RecX, here from Duncaniella, belongs to a family of bacterial proteins known for regulating the recombinase RecA. The site we are looking at is mostly helical, with exposed hydrophobic side chains set among arginines and lysines, and our binder is a minibinder of 63 residues.

Target sequence, possibly one domain of the protein: MRKLEELNFVDDFRYARAYAHDKLEYSGWGRNKIIQGLWAKRLSRAAIEQSLSEIEDEQYFDIARRVIKAKIRQSKEGVSTFDSRMKILRFAMQRGFEARIASSLLKDIIREMDDTDTDDETWDEQ

Starting binder: QSSSSSSSEESEEERMRRWLRRIMRRNMKDFVEIMAEWAREMGASKEVLQKIREALELVEALQ

Predicted structure:
Amino acid sequence: MRKLEELNFVDDFRYARAYAHDKLEYSGWGRNKIIQGLWAKRLSRAAIEQSLSEIEDEQYFDIARRVIKAKIRQSKEGVSTFDSRMKILRFAMQRGFEARIASSLLKDIIREMDDTDTDDETWDEQ
Amino acid sequence: QSSSSSSSEESEEERMRRWLRRIMRRNMKDFVEIMAEWAREMGASKEVLQKIREALELVEALQ
Repeated sequence: MRKLEELNFVDDFRYARAYAHDKLEYSGWGRNKIIQGLWAKRLSRAAIEQSLSEIEDEQYFDIARRVIKAKIRQSKEGVSTFDSRMKILRFAMQRGFEARIASSLLKDIIREMDDTDTDDETWDEQ
Repeated sequence: QSSSSSSSEESEEERMRRWLRRIMRRNMKDFVEIMAEWAREMGASKEVLQKIREALELVEALQ
């Protein structure tokens, strides 16, 4: 394996990794939007896939959760109806988050909102 | 047969576009399936569930 090819490969990987982390943390983009951005920068599929694999799941879920919660706060409709929930999911998908992940996180958030409304009494029930 | 795909010699750009389309198509299919799941869980009528299924068929047809 030639060292020059390894160095070129590493440069693409460094760029893709920095891009992915910056867009996730500071722009709140999910993987699907990051992929589109890196494709527009002419990065190879290999560099894109490796940059995404280096994102820690916990960080990714925390950012996605914050993006979804912020959208719920901005929405006058709240999150009680089918239509309002689908609107939140479509927003998360437009930000690049996978539909299955956004759906799971939204269900968790809705359950947490119910628990928060009764926070003073939840521990008494145990 | 595999020779036809080999003879077309897909460019890197075409391979990347197909990869991106596959990702986006899967994500949209997942979304419509989730719509059906949530609609059923929230007590939607058979008419609403049928409309959601028709949307899935359209998404699959559009790629």

The binder lays its second helix across two patches on the target: one around I35, W39 and R45, the other running from F82 through M93 to R100 and K107. All the structures and binding outcomes here are computed, not measured. Each candidate mutates the parent sequence, meaning the best binder so far.

## Candidate 1: A39I

We begin with A39I. The binder's A39 rests against target F82. Following this mutation, the binder is predicted to hold the target about as tightly as the parent sequence does. Isoleucine still reaches only F82, while binder W38 trades several contacts for one with target L89. The extra bulk seems to buy nothing, so we keep the parent.

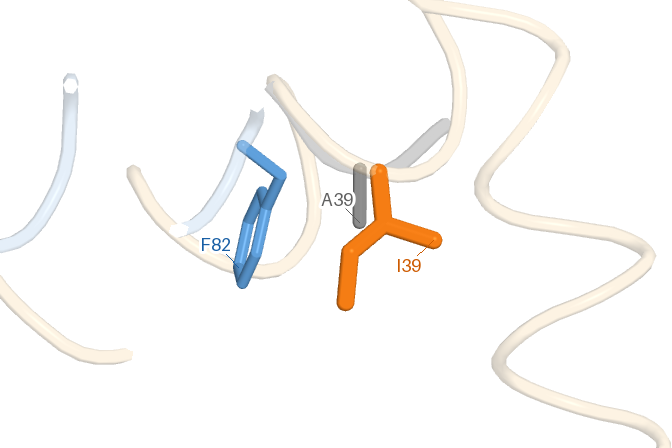
A39I beside target F82, with the old side chain gray, the new one orange and target residues blue. Here and below, any dashes link polar atoms that lie close in one sampled model; the text counts only contacts that most of the models share.

## Candidate 2: L20M

Next, L20M replaces a leucine that leans on target W39. The predicted effect on binding is neutral. Methionine extends to target I35 and Q36 as well, but perhaps its flexibility offsets the wider reach. Leucine stays.

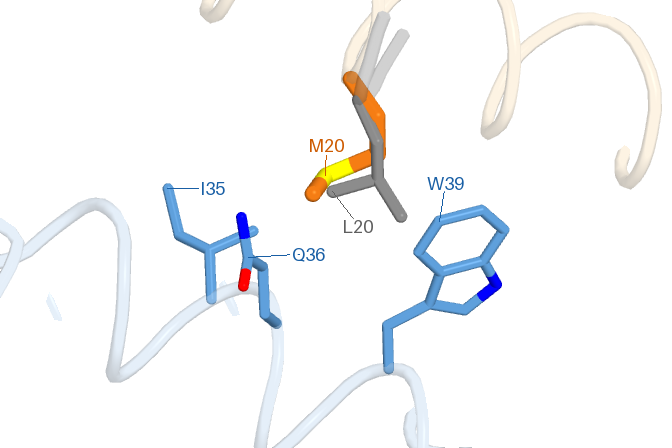
L20M with target I35, Q36 and W39.

## Candidate 3: E33R, I34F, M35F

Here, binder E33 starts out in a salt bridge with target R100, I34 touches target A99, R100 and S103, and M35 lies on target F82 and M86. Together, E33R, I34F and M35F are predicted to disfavor complex formation. F35 keeps the same partners, F34 shifts toward target M86, L89 and K107, and target R100 loses its bridges to binder positions 33 and 37. Putting arginine near arginine plausibly hurts, though we cannot separate the three mutations.

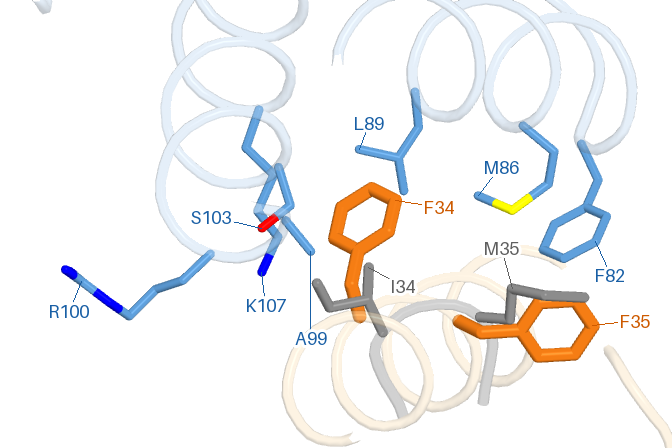
I34F and M35F with target F82, M86, L89, A99, R100, S103 and K107.

## Candidate 4: M16L

Binder M16 sits against target W39 and R45. When you put M16L into the binder, predicted affinity holds. Leucine meets the same two residues, suggesting that either greasy side chain will do. The parent is unchanged.

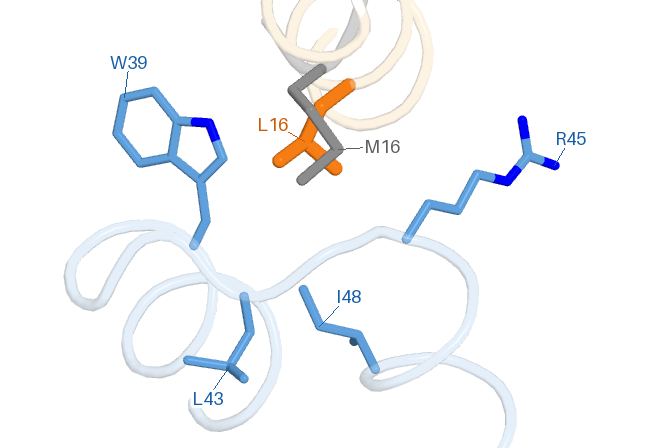
M16L with target W39, L43, R45 and I48.

## Candidate 5: A44K

Now A44K, in the loop after the binder's second helix, where alanine makes no lasting contact with the target. With this mutation, the binder is expected to bind more tightly. Lysine reaches target F82. Its long hydrocarbon stem can cover an aromatic ring while its charged tip stays in water, which may explain the gain. This becomes the parent sequence.

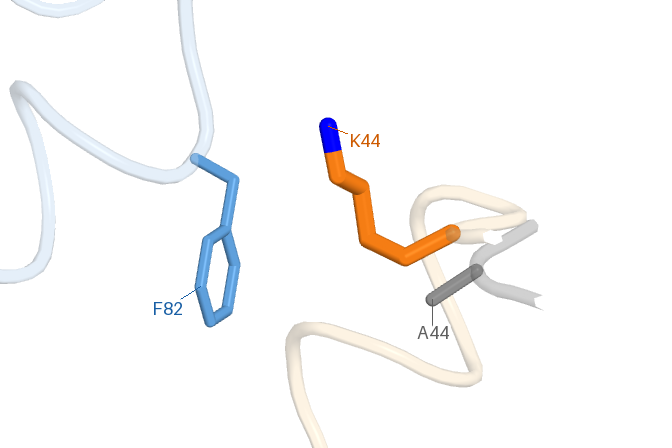
A44K beside target F82.

## Candidate 6: M42V

M42V shortens a binder side chain that spans target T81, F82 and R85. The computed effect on binding is negative. Valine reaches only F82, and binder E37 loses its bridge to target R100. Probably valine is too short for this spot, and its branching also suits a helix less well.

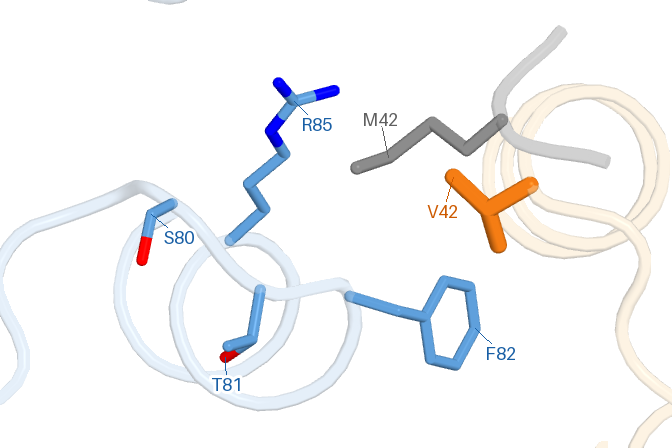
M42V with target S80, T81, F82 and R85.

## Candidate 7: E33L, A39I, E41T

Binder E33 and E41 pair with target R100 and K107, and A39 touches target F82. In the model, combining E33L, A39I and E41T disfavors complex formation. I39 stays on F82, but neither L33 nor T41 holds a steady contact. Since A39I alone was neutral in the earlier parent, the lost salt bridges are the likelier cause.

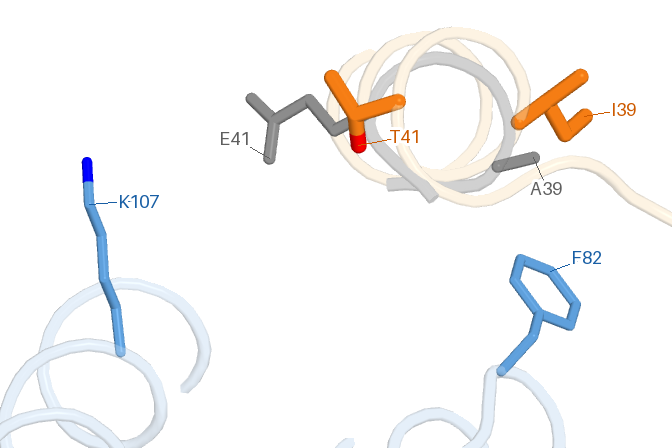
A39I and E41T with target F82 and K107.

## Candidate 8: L20M, M42Y, I52M

Binder L20 touches target W39, M42 covers target T81, F82 and R85, and I52, in the third helix, just grazes F82. When you introduce L20M, M42Y and I52M, predicted affinity falls. Yet M20 spreads onto target I35 and Q36, Y42 adds a hydrogen bond to R85, and M52 settles on F82. Binder W38 does lose its hold on target I110 and its hydrogen bond to S103, but the contacts offer no clear explanation.

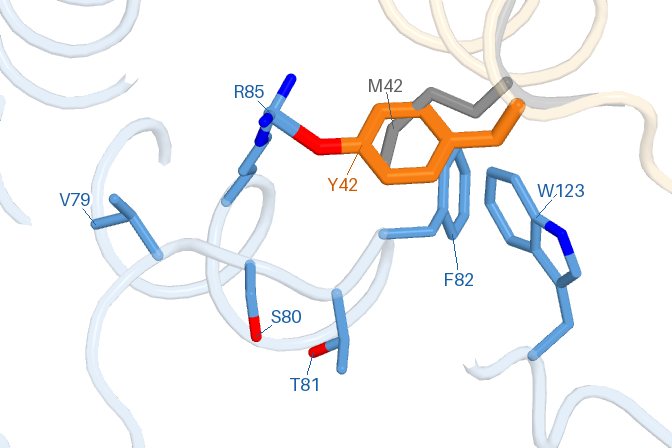
M42Y with target V79, S80, T81, F82, R85 and W123.

## Candidate 9: M16I, I23E, A39G

Binder M16 lies on target W39 and R45, I23 brushes target N32 and I35, and A39 meets target F82. Following M16I, I23E and A39G, the binder is predicted to bind less tightly. I16 keeps its partners, E23 has none, and G39 scarcely reaches F82. Glycine may loosen the helix, and glutamate may sit poorly near target I35, but neither is tested alone.

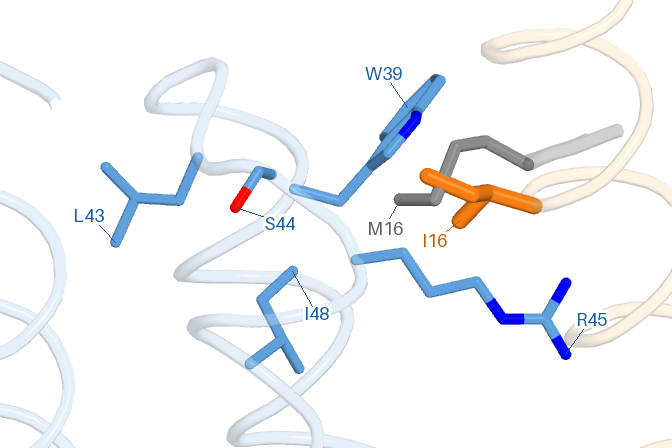
M16I with target W39, L43, S44, R45 and I48.

## Candidate 10: F31I, I34G, W38E

Binder F31 rests on target R90 and M93, and I34 on A99, R100 and S103. W38 nestles among target F82, R85, M86, L106, K107 and I110, with a hydrogen bond to S103. The predicted effect of F31I, I34G and W38E is strongly negative. No reliable bound arrangement emerges. Stripping two rings and an isoleucine, and adding a charge, presumably dismantles the hydrophobic center of the interface.

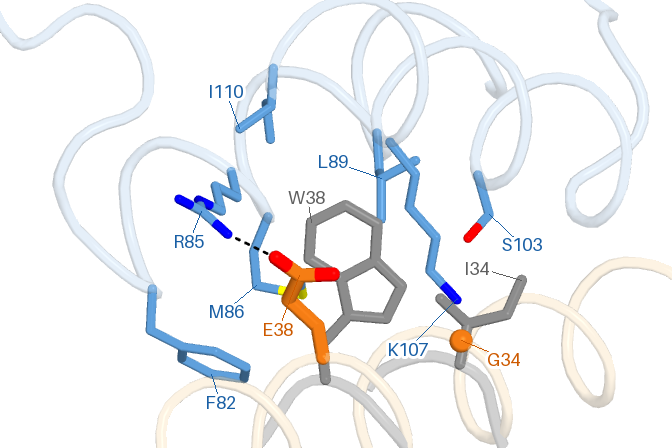
W38E and I34G with target F82, R85, M86, L89, S103, K107 and I110.

## Candidate 11: M16H

We return to binder M16, on target W39 and R45, with M16H. The prediction is that this leaves complex formation essentially unaffected. Histidine keeps both partners and adds target S44, so this position appears to tolerate a polar ring too. We stay with the parent.

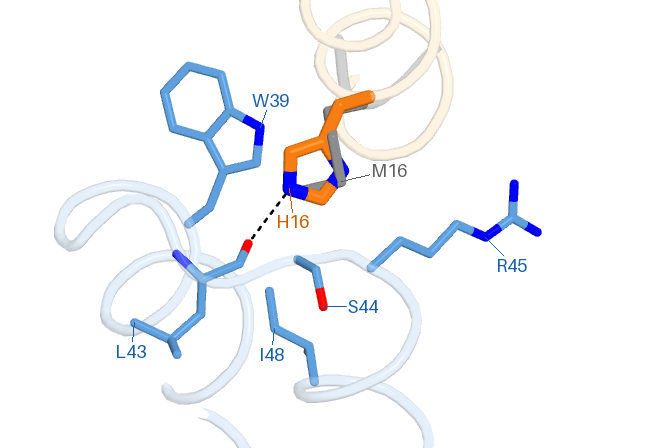
M16H with target W39, L43, S44, R45 and I48.

## Candidate 12: A39V

A39V enlarges the binder alanine that faces target F82. When you put it in, computed affinity drops. Valine still touches F82, while binder W38 loses target K107, I110 and the hydrogen bond to S103. But isoleucine caused those same losses with a neutral result, albeit in the earlier parent, so the contacts do not explain the difference.

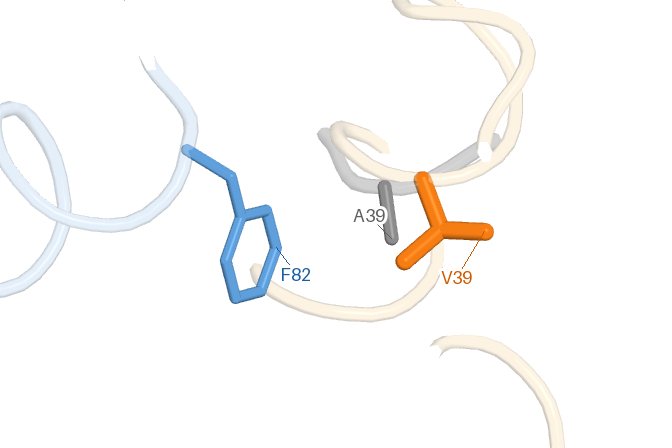
A39V beside target F82.

## Candidate 13: W19D, M35D, E37Q

Binder W19 covers target I35, R45, I48 and E49, M35 touches target M86, and E37 pairs with target R100. Following W19D, M35D and E37Q, the binder is expected to bind far less tightly. The model cannot place it with confidence. Two short, charged aspartates would face largely greasy surfaces, one near the acidic E49, and a salt bridge goes too. Any of these could contribute.

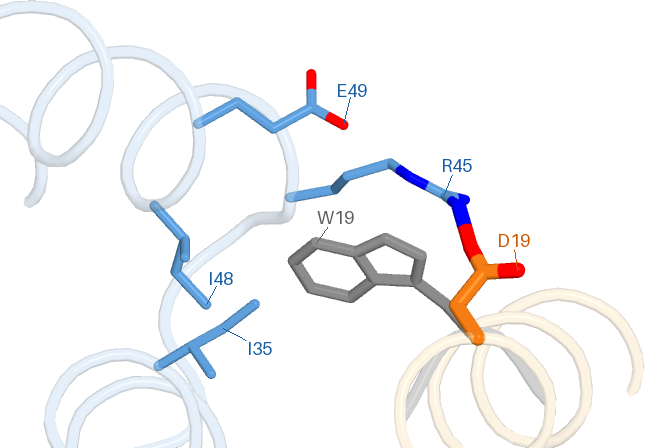
W19D with target I35, R45, I48 and E49.

## Candidate 14: M16T, D30A, F31Y

Binder M16 contacts target W39 and R45, D30 forms a salt bridge with target R100, and F31 lies on target R90 and M93. The predicted effect of M16T, D30A and F31Y is positive. T16 keeps its partners, and A30 gives up the bridge. Y31 hydrogen-bonds to R90 and also covers target M86 and L89. Tyrosine is an appealing explanation, with a ring for the greasy surface and a hydroxyl for the arginine, but the gain belongs to the trio. All three enter the parent sequence.

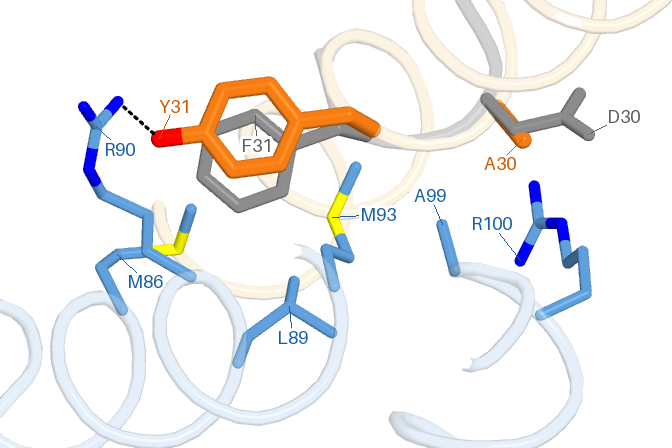
F31Y and D30A with target M86, L89, R90, M93, A99 and R100.

## Candidate 15: A39Y

A39Y puts a ring where the binder's alanine touches target F82. This is predicted to disfavor complex formation. Tyrosine contacts F82, but binder K44 no longer does. The ring may simply displace a useful neighbor.

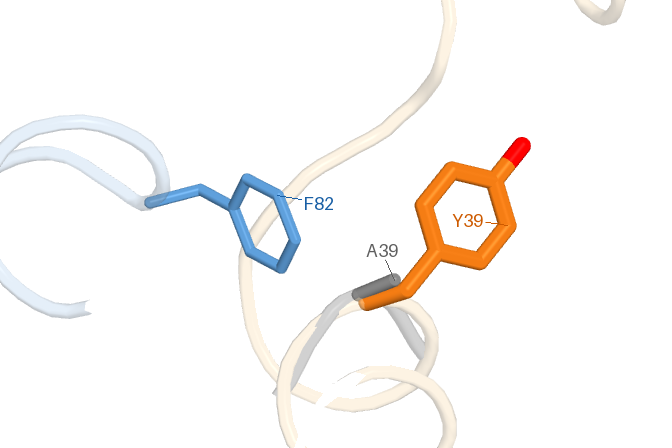
A39Y beside target F82.

## Candidate 16: N27L, W38D, A39Y

Binder N27 hydrogen-bonds to the backbone of target A99. W38 sits among target F82, R85, M86, L89, S103 and L106, and A39 adjoins F82. When you put in N27L, W38D and A39Y, predicted affinity falls sharply, and no dependable complex is found. A39Y alone cost less, which implicates the other two: leucine's side chain cannot hydrogen-bond, and aspartate cannot fill a tryptophan's place.

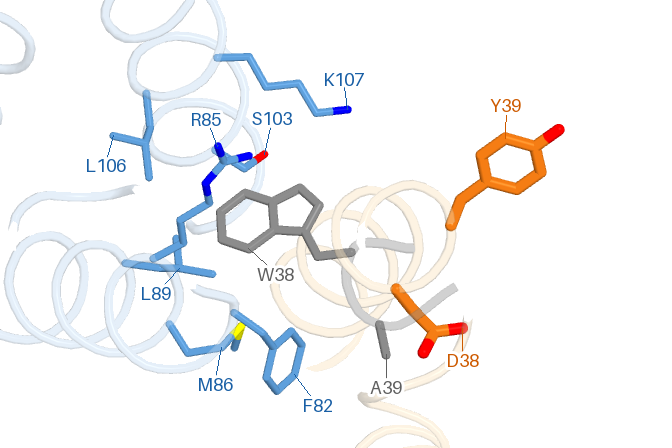
W38D and A39Y, laid onto the parent's pose, with target F82, R85, M86, L89, S103, L106 and K107.

## Candidate 17: Y31I

Binder Y31 covers target M86, L89, R90 and M93 and hydrogen-bonds to R90. Following Y31I, the binder is predicted to bind much less tightly. Isoleucine keeps the three hydrophobic partners but loses R90 altogether, and binder N27 loses its hydrogen bond to target A99. Hydrophobicity alone seems insufficient here; a ring long enough to reach R90 probably matters.

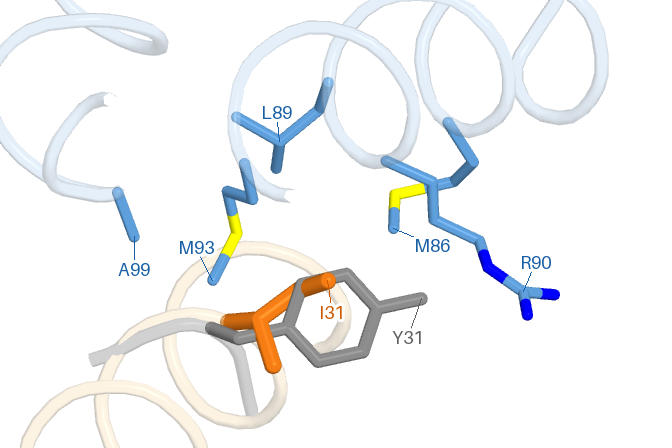
Y31I with target M86, L89, R90, M93 and A99.

## What the target asks of a binder

The best design is candidate 14, carrying M16T, D30A, F31Y and A44K. It is predicted to bind better than the start, with a confidently modelled interface.

Final binder: QSSSSSSSEESEEERTRRWLRRIMRRNMKAYVEIMAEWAREMGKSKEVLQKIREALELVEALQ

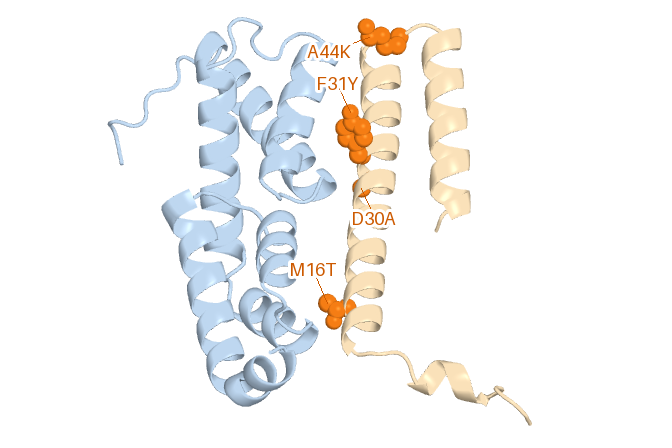
The whole final complex, with the target pale blue, the binder pale orange and the side chains that differ from the start as orange spheres.

The predictions favor an aromatic residue at binder position 31, with tyrosine reaching target R90. They favor keeping W19 against target I35 and I48, and W38 between target F82 and L106, supported by hydrophobic I34 and M35, although those four were only changed in combinations. Around target F82, they favor a long M42, a lysine at 44 and a small alanine at 39, where nothing larger helped.

At the edges, they support keeping binder N27 for the target backbone, and acidic E33 and E41 for target R100 and K107, again on evidence from combinations. The bridge from binder D30 appears dispensable, position 16 is permissive, and position 20 accepts leucine or methionine. What they warn against is putting acids in place of the hydrophobic anchors, shortening side chains at 31 or 42, and assuming that more contacts must mean a better binder.